# Fitting a helical minibinder to a PH domain

How can a small protein cover an oily patch while accommodating the charges around it? That is the problem posed by this site on a PH domain-containing protein from Euacanthomorphacea. Its strands expose nonpolar side chains, bordered by acidic and basic groups and by backbone atoms available for hydrogen bonding.

Target sequence: MYIFFTYQCSVIFHCNEHSDLSRALAQIRDVIAAVDLSVSKYERGQELQEVLARLENKSFAKLKNGKVFRKQELRSQHRVLQHKGLVYWKTATGRLKDILALLLTDVLVFLQEKDQRFVFAAVDQKPPVIPLQKLIVREVANEERGMFLISASSVGPEMYEIHTATREERNAWMRHIRQAVERCEEEERSAESEEARRAAEARVQKIHKFQGQKHV

Starting minibinder, 68 residues: EEEEEESDEGLTELEREYRAIRRNRRQILREALAQWRAEGMSDEGLEQLRQIFRRQMARDRAAFRRAQ

The predicted pose of the binder on its target:
């Protein structure tokens, strides 16, 4: 009886100590994750600045609507680097072109390296700047390293075939692109809801002002 | 608007691969157009995009054939 009672107390005490330790570890894990996010954001900002420093100032991307996209468009404070990596743009003739891809807040940008500097990619007369709005990404059948990008953007509706070095990189790119597209669409819906709310509030204030004038 | 399915019988392995890629691209385009319709794109906008992408795929096929 004493040994059994001692065992029960030991198990209960160990469970309580384990529970407190598990909560403390979860809190430490949350702090580490927050620090990691802050460091990652700083590192992405540095990565973007390093790429932009190497991007030729006279380089530009001509969009299908006639608009020109230049280096200074990438310096907008609203644009944050989400993901960066080497990919391969498959041409209409089946050749693979080496591309530095930059996934930003609202656009995916393709650069080519020339003499240790970057220029906007010039492949198949397709725009190297792809708005994330209405961008769809799909797997290439029978090629685990390939993905299709289908853009319905008015500035450059286009289809792109992009390959990566490994299937894991392809999957990561698809995930990052889909997450960035989702954030873009959420921000658009939120802005529309905020505008509708402000319009409704302005209408209500107008009604209250009219009612107040009538009583006065 | 369903296209006739071509037989793969008698084709080389390369030709079979290319046809499979082309079928996959057509399916992806159909899915993309359906998604954009669900997101509110007009029938006129969808038809314009369909024609743009069809011309691009035809251009790419011609380039592929010339490179053979």
């Amino acid at each position: 009886m004493y040994i059994f009672f001692t065992y029960q107390c030991s198990v209960i005490f160990h469970c309580n100590e384990h529970s407190d330790l598990s909560r403390a570890l979860a809190q430490i894990r949350d702090v580490i994750a927050a620090v990691d996010l802050s460091v990652s954001k700083y590192e992405r900002g540095q990565e973007l600045q390093e790429v932009l420093a190497r991007l030729e100032n006279k380089s530009f991307a001509k969009l299908k609507n006639g608009k020109v996209f230049r280096k200074q468009e990438l310096r907008s404070q609203h644009r944050v680097l989400q993901h960066k990596g080497l990919v391969y743009w498959k041409t209409a003739t089946g050749r693979l072109k080496d591309i530095l891809a930059l996934l930003l807040t609202d656009v995916l940008v393709f650069l080519q390296e020339k003499d240790q500097r970057f220029v906007f990619a010039a492949v198949d007369q397709k725009p190297p700047v792809i708005p994330l709005q209405k961008l769809i990404v799909r797997e290439v059948a029978n090629e685990e390293r390939g993905m299709f990008l289908i853009s319905a953007s008015s500035v450059g509706p286009e289809m792109y075939e992009i390959h990566t070095a490994t299937r894991e990189e392809r999957n990561a790119w698809m995930r990052h692109i889909r997450q960035a597209v989702e954030r873009c669409e959420e921000e658009e819906r939120s802005a529309e809801s905020e505008e509708a709310r402000r319009a409704a509030e302005a209408r209500v204030q107008k009604i209250h002002k009219f009612q107040g004038q009538k009583h006065v | 608007e369903e296209e006739e399915e071509e037989s793969d019988e008698g084709l080389t392995e390369l030709e079979r691969e290319y046809r499979a890629i082309r079928r996959n691209r057509r399916q992806i385009l159909r899915e993309a157009l359906a998604q954009w319709r669900a997101e509110g794109m007009s029938d006129e906008g969808l038809e314009q995009l369909r024609q743009i992408f069809r011309r691009q795929m035809a251009r790419d096929r011609a380039a592929f054939r010339r490179a053979q």

All structures and binding outcomes here are computational estimates, and none has been measured.

The binder lays two helices across the target's F148, I150 and P157. Each variant makes substitutions in the baseline, meaning the best binder design so far, and is compared with it.

## The nonpolar center

Q: What happens with I28F and E31I in the first helix?

A: The result is a large predicted loss. Binder I28 rests against target R138, F148 and I150, while binder E31 forms a salt bridge with that arginine. Phenylalanine may crowd the patch, and isoleucine cannot pair with a charge. No reliable bound structure emerges, so both explanations are inferences.

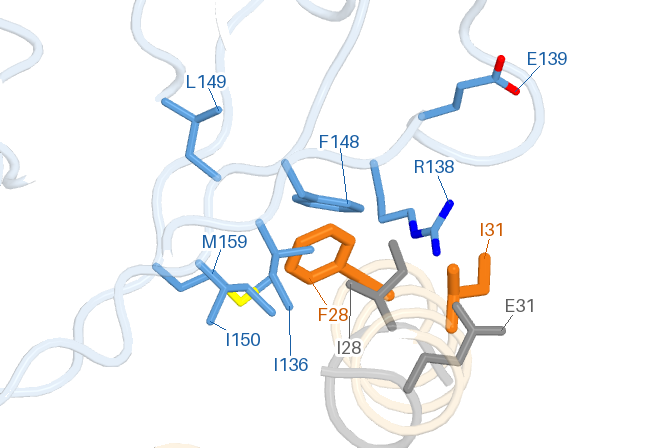
I28F and E31I near target R138, F148 and I150, with old side chains gray, new ones orange and target residues blue. Throughout, dashed lines are the polar contacts of just the one model drawn; the text follows the consensus of the predictions, so the two can differ.

Q: How do L49V and F53S fare in the second helix?

A: They are computed to be strongly unfavorable. Binder L49 touches target A152 and P157, and binder F53 spreads over target I150, P157, E158 and M159. The new contacts are uncertain, but shrinking both side chains probably leaves nonpolar surface uncovered.

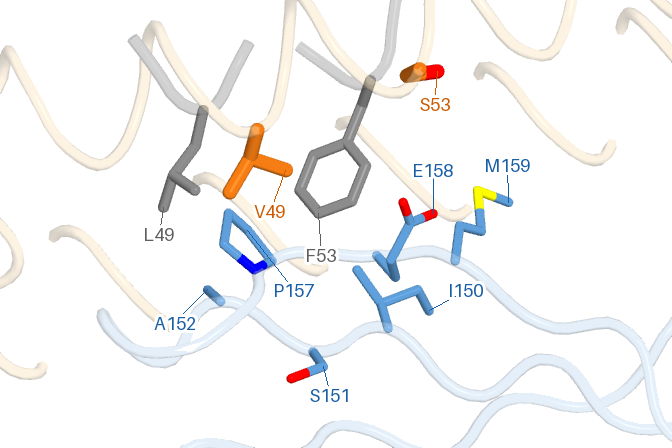
L49V and F53S beside target I150, A152, P157 and M159.

## The polar rim

Q: What follows from M41F and Q56K?

A: A large loss is predicted. M41, in the binder's loop, leans on target K134, and binder Q56 hydrogen-bonds to target E158. Lysine might suit that acid, while a rigid ring might fit poorly in place of flexible methionine. Without a dependable placement, the effects cannot be separated.

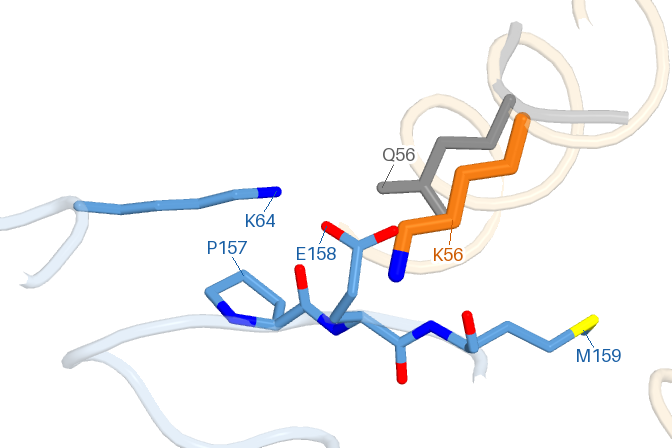
Q56K, overlaid on the baseline pose, near target K64 and E158.

Q: What do E39Q and D60S do?

A: Together they bring a large predicted loss. Binder E39 sits near the like-charged target E185, and binder D60 contacts target A92. Glutamine should ease the repulsion, yet the variant finds no clear binding position. The old contacts do not readily explain this.

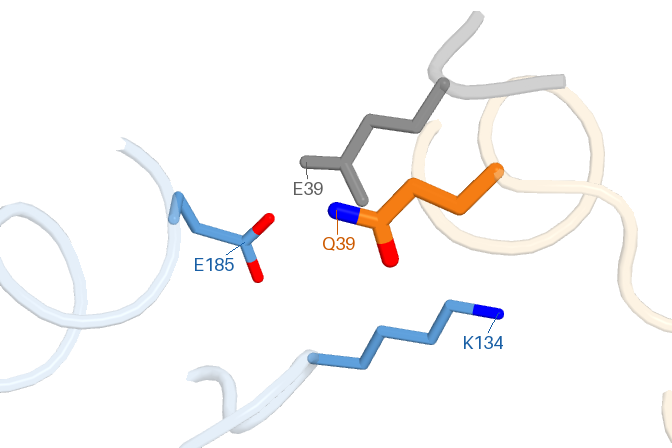
E39Q with target K134 and E185.

Q: How does the design respond to E31R and A63V?

A: The pair is computed to be highly unfavorable, with no trustworthy bound model. E31R replaces the salt-bridge partner of target R138 with another positive charge, a plausible source of repulsion. Binder A63 only grazes target A92 and T93, though valine's weaker preference for helices could also matter.

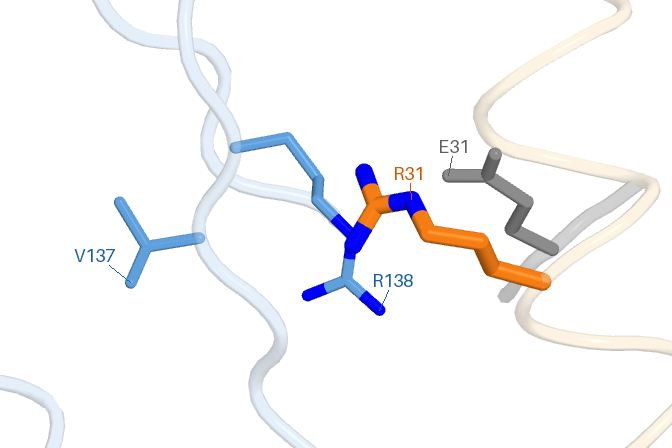
E31R, placed on the baseline pose, beside target V137 and R138.

## Where the helices cross the strands

Q: What comes of N24T with W36H?

A: This variant shows a large predicted loss. Binder N24 hydrogen-bonds to the backbone of target A141. Binder W36 does the same with target K134 while covering I136, I150, S151 and A152. The new arrangement is unresolved, but threonine may lack the reach and histidine the nonpolar area.

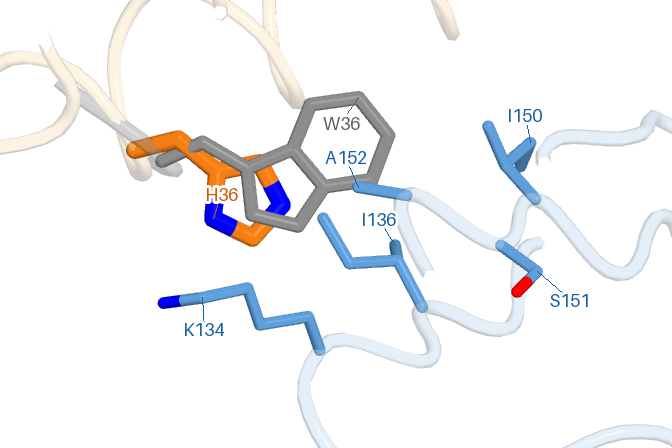
W36H, overlaid on the baseline pose, among target K134, I136 and I150.

Q: What about I28V and E39R?

A: They are computed to be very unfavorable. Valine trims a carbon from the side chain that meets target R138, F148 and I150. Arginine could attract target E185 but also repel target K134. Either substitution may contribute, and no reliable structure settles the matter.

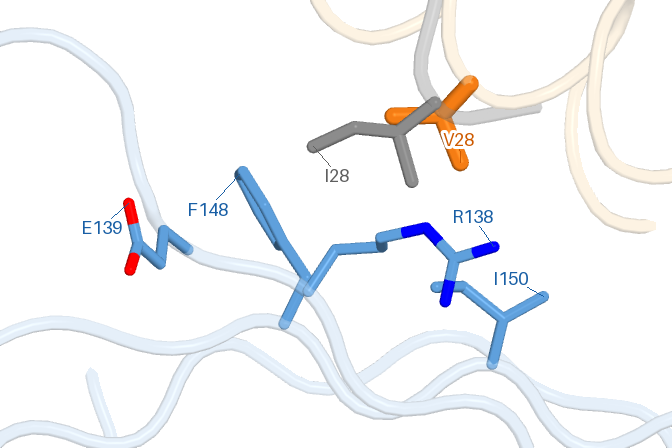
I28V, set on the baseline pose, against target R138, F148 and I150.

Q: Where do L49V and Q56R lead?

A: They probably amount to a predicted loss. Binder R56 lies against target E158 and makes a salt bridge where glutamine makes a hydrogen bond, but it also approaches the positive target K64. Binder V49 keeps target P157 and loses A152, and binder N24 loses its backbone bond to target A141. These costs may outweigh the new charge pair.

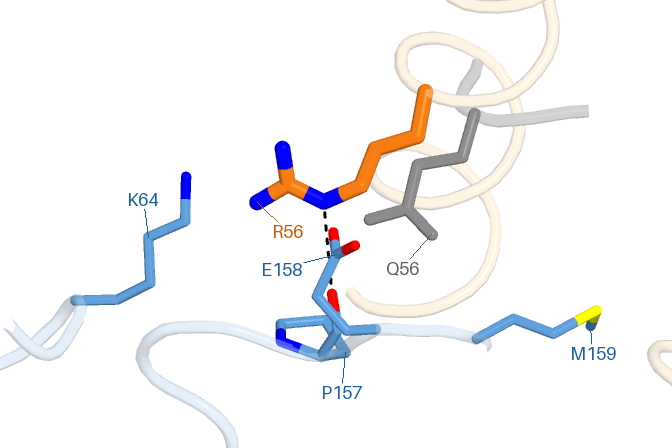
Q56R with target K64, P157, E158 and M159.

Q: What is the effect of Q35G and R59P?

A: The predicted loss is large, and the binder's placement becomes uncertain. Binder Q35 touches target I136 and hydrogen-bonds to R138, work that glycine has no side chain to do. Binder R59 has no consistent partner, but proline and glycine both tend to destabilize helices, so the fold may suffer.

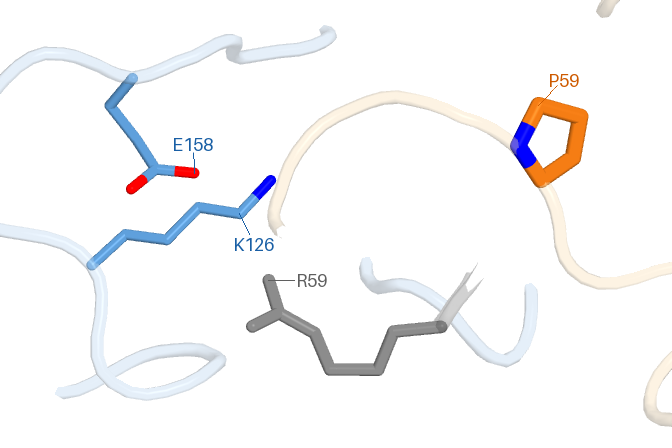
R59P, overlaid on the baseline pose, near target K126 and E158.

Q: How do W36L and D60I compare with the baseline?

A: They are computed to be strongly unfavorable. Leucine's side chain cannot reproduce tryptophan's hydrogen bond to the backbone of target K134, and isoleucine removes a charge beside target A92. No convincing complex results, suggesting that nonpolar character alone is insufficient at one or both positions.

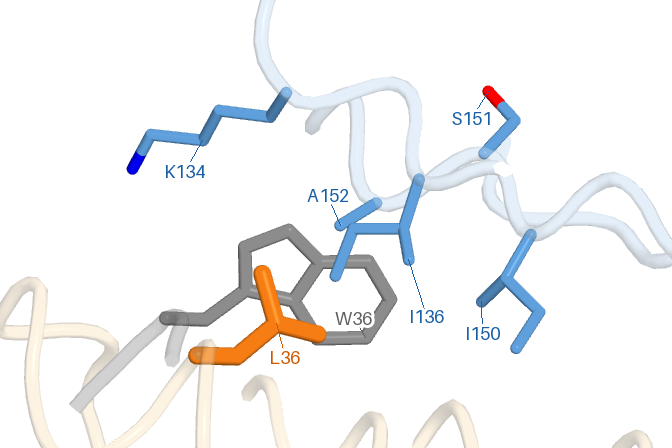
W36L beside target K134, I136, I150 and A152.

## Charges along the flanks

Q: What happens when E39D accompanies Q56R?

A: This is a large predicted gain, and both substitutions enter the baseline. The shorter binder D39 no longer sits close to target E185 and has no persistent contact. Binder R56 lies against target E158, forms a salt bridge with it and hydrogen-bonds to the backbone of P157, although target K64 remains near. Elsewhere, binder R25, A32 and R59 gain contact with target M159, I150 and K126, respectively.

Q56R also appears in the probable loss with L49V, so context matters. Keeping leucine, easing repulsion at position 39, or both may make the difference.

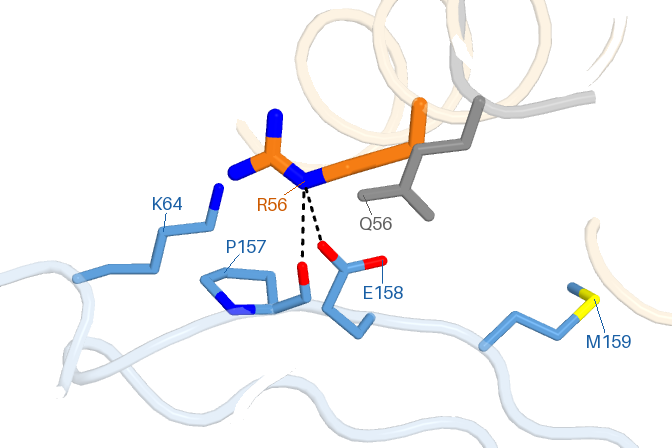
Q56R near target P157, E158 and K64.

Q: What do I21M and D60H do to this baseline?

A: They produce a large predicted loss. Binder I21 only brushes target K90, but binder D60 now pairs with target K126 as well as touching A92. Mostly neutral histidine would probably forfeit that salt bridge, though the variant's contacts cannot be assigned.

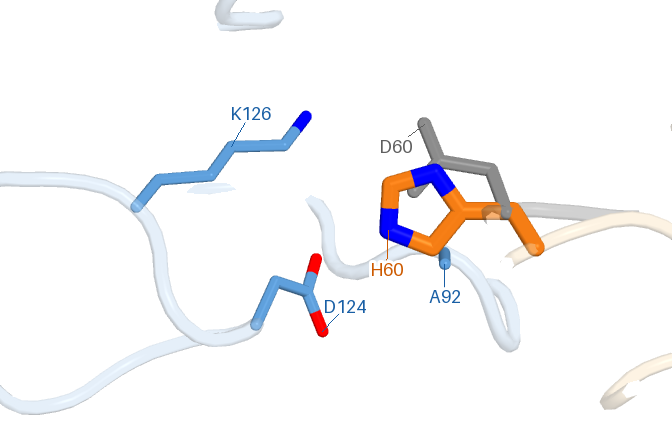
D60H, placed on the baseline pose, near target A92, D124 and K126.

Q: How does R25V with M41L turn out?

A: It is computed to be highly unfavorable, leaving no credible binding geometry. Binder R25 stretches along target F148 and M159 and forms a salt bridge with E161. Valine offers neither that length nor that charge. Branched leucine might also disturb the loop's contact with target K134.

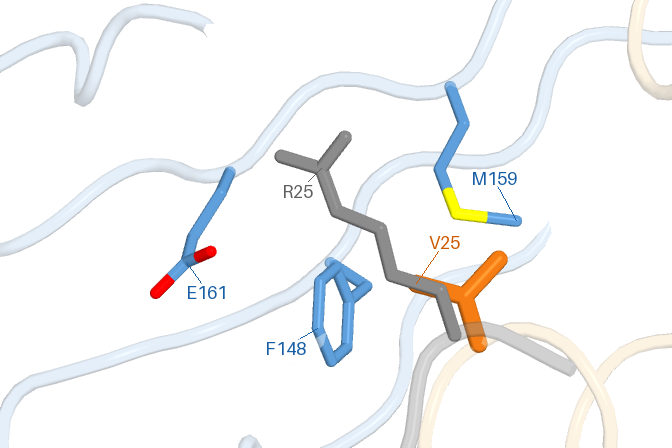
R25V, overlaid on the baseline pose, with target F148, M159 and E161.

## The outer loops and strand edges

Q: What results from E17Q and F64R?

A: A large loss is predicted, with no well-defined complex. Binder E17 has no regular target partner, and binder F64 merely skims target A92 and T93, so the contacts explain little. The phenylalanine might support the binder's own fold.

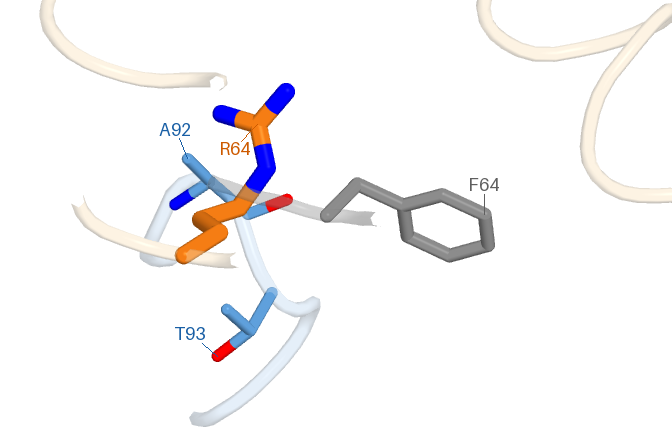
F64R, set on the baseline pose, beside target A92 and T93.

Q: And R25A with F64N?

A: This pair is also computed to be very unfavorable, and its placement is unreliable. Alanine presumably gives up arginine's contacts with target F148, M159 and E161, while asparagine replaces the ring near target A92 and T93. Both binder positions recur in losses, but neither is changed alone.

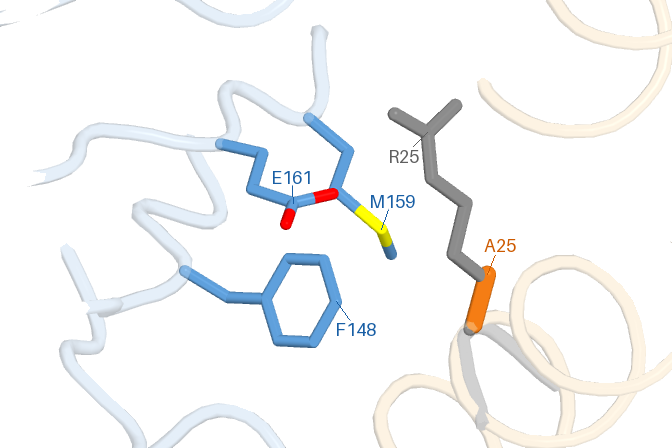
R25A, overlaid on the baseline pose, near target F148, M159 and E161.

Q: What do Q35E and W36Y bring?

A: They bring a predicted gain and join the baseline. Binder E35 stays against target I136 and turns the hydrogen bond with R138 into a salt bridge. Binder Y36 hydrogen-bonds to the backbone of target I150 as well as K134, and its contacts with the target now include K134 instead of S151. Tyrosine combines a sizable ring with a polar group, which may distinguish it from histidine and leucine here.

The whole binder also shifts. Binder E17 gains a backbone hydrogen bond with target N142, binder N24 bonds to the backbone of target E139, and binder D39 meets target K134. In exchange, binder R25 loses target M159 and E161, and binder I28 leaves target I150. Neither substitution can take sole credit.

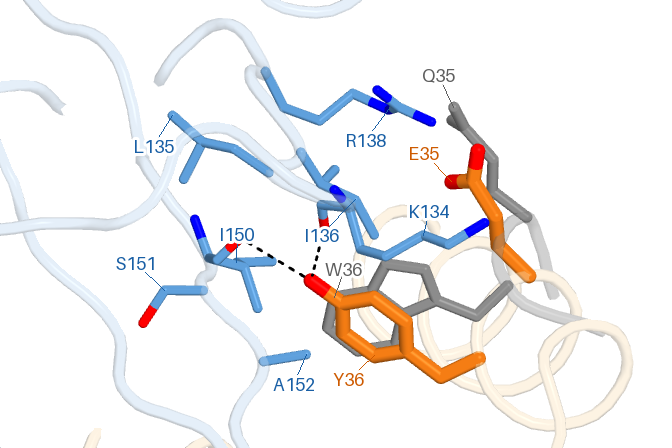
Q35E and W36Y among target K134, I136, R138 and I150.

## The interface as a whole

The best design carries Q35E, W36Y, E39D and Q56R, a large predicted gain over the start.

Its sequence: EEEEEESDEGLTELEREYRAIRRNRRQILREALAEYRADGMSDEGLEQLRQIFRRRMARDRAAFRRAQ

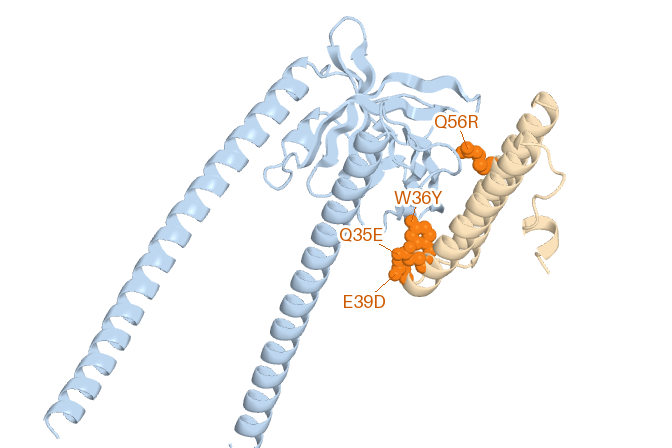
The final complex, with the target pale blue, the binder pale orange and side chains that differ from the start as orange spheres.

What does this target want? The predictions favor substantial nonpolar side chains at the center: binder I28 against target F148, and binder L49, I52 and F53 over the patch formed by target I150, P157 and M159. They also favor side chains that hydrogen-bond to the target's backbone, with an amide at binder position 24 and tyrosine at 36.

Around the rim, they favor complementary charge. Binder E31 and E35 pair with target R138, and binder D39 with target K134. Long arginines suit binder positions 25 and 56, both touching target F148. In the final model, binder R56 also lies along target M159 and pairs with E161 rather than E158.

The predictions argue against shrinking the central side chains, facing target R138 with a positive charge, or putting glycine and proline into the helices. Even lightly engaged residues such as binder F64 deserve caution. Because every variant pairs its substitutions, these preferences are firmer for the combinations than for any single residue.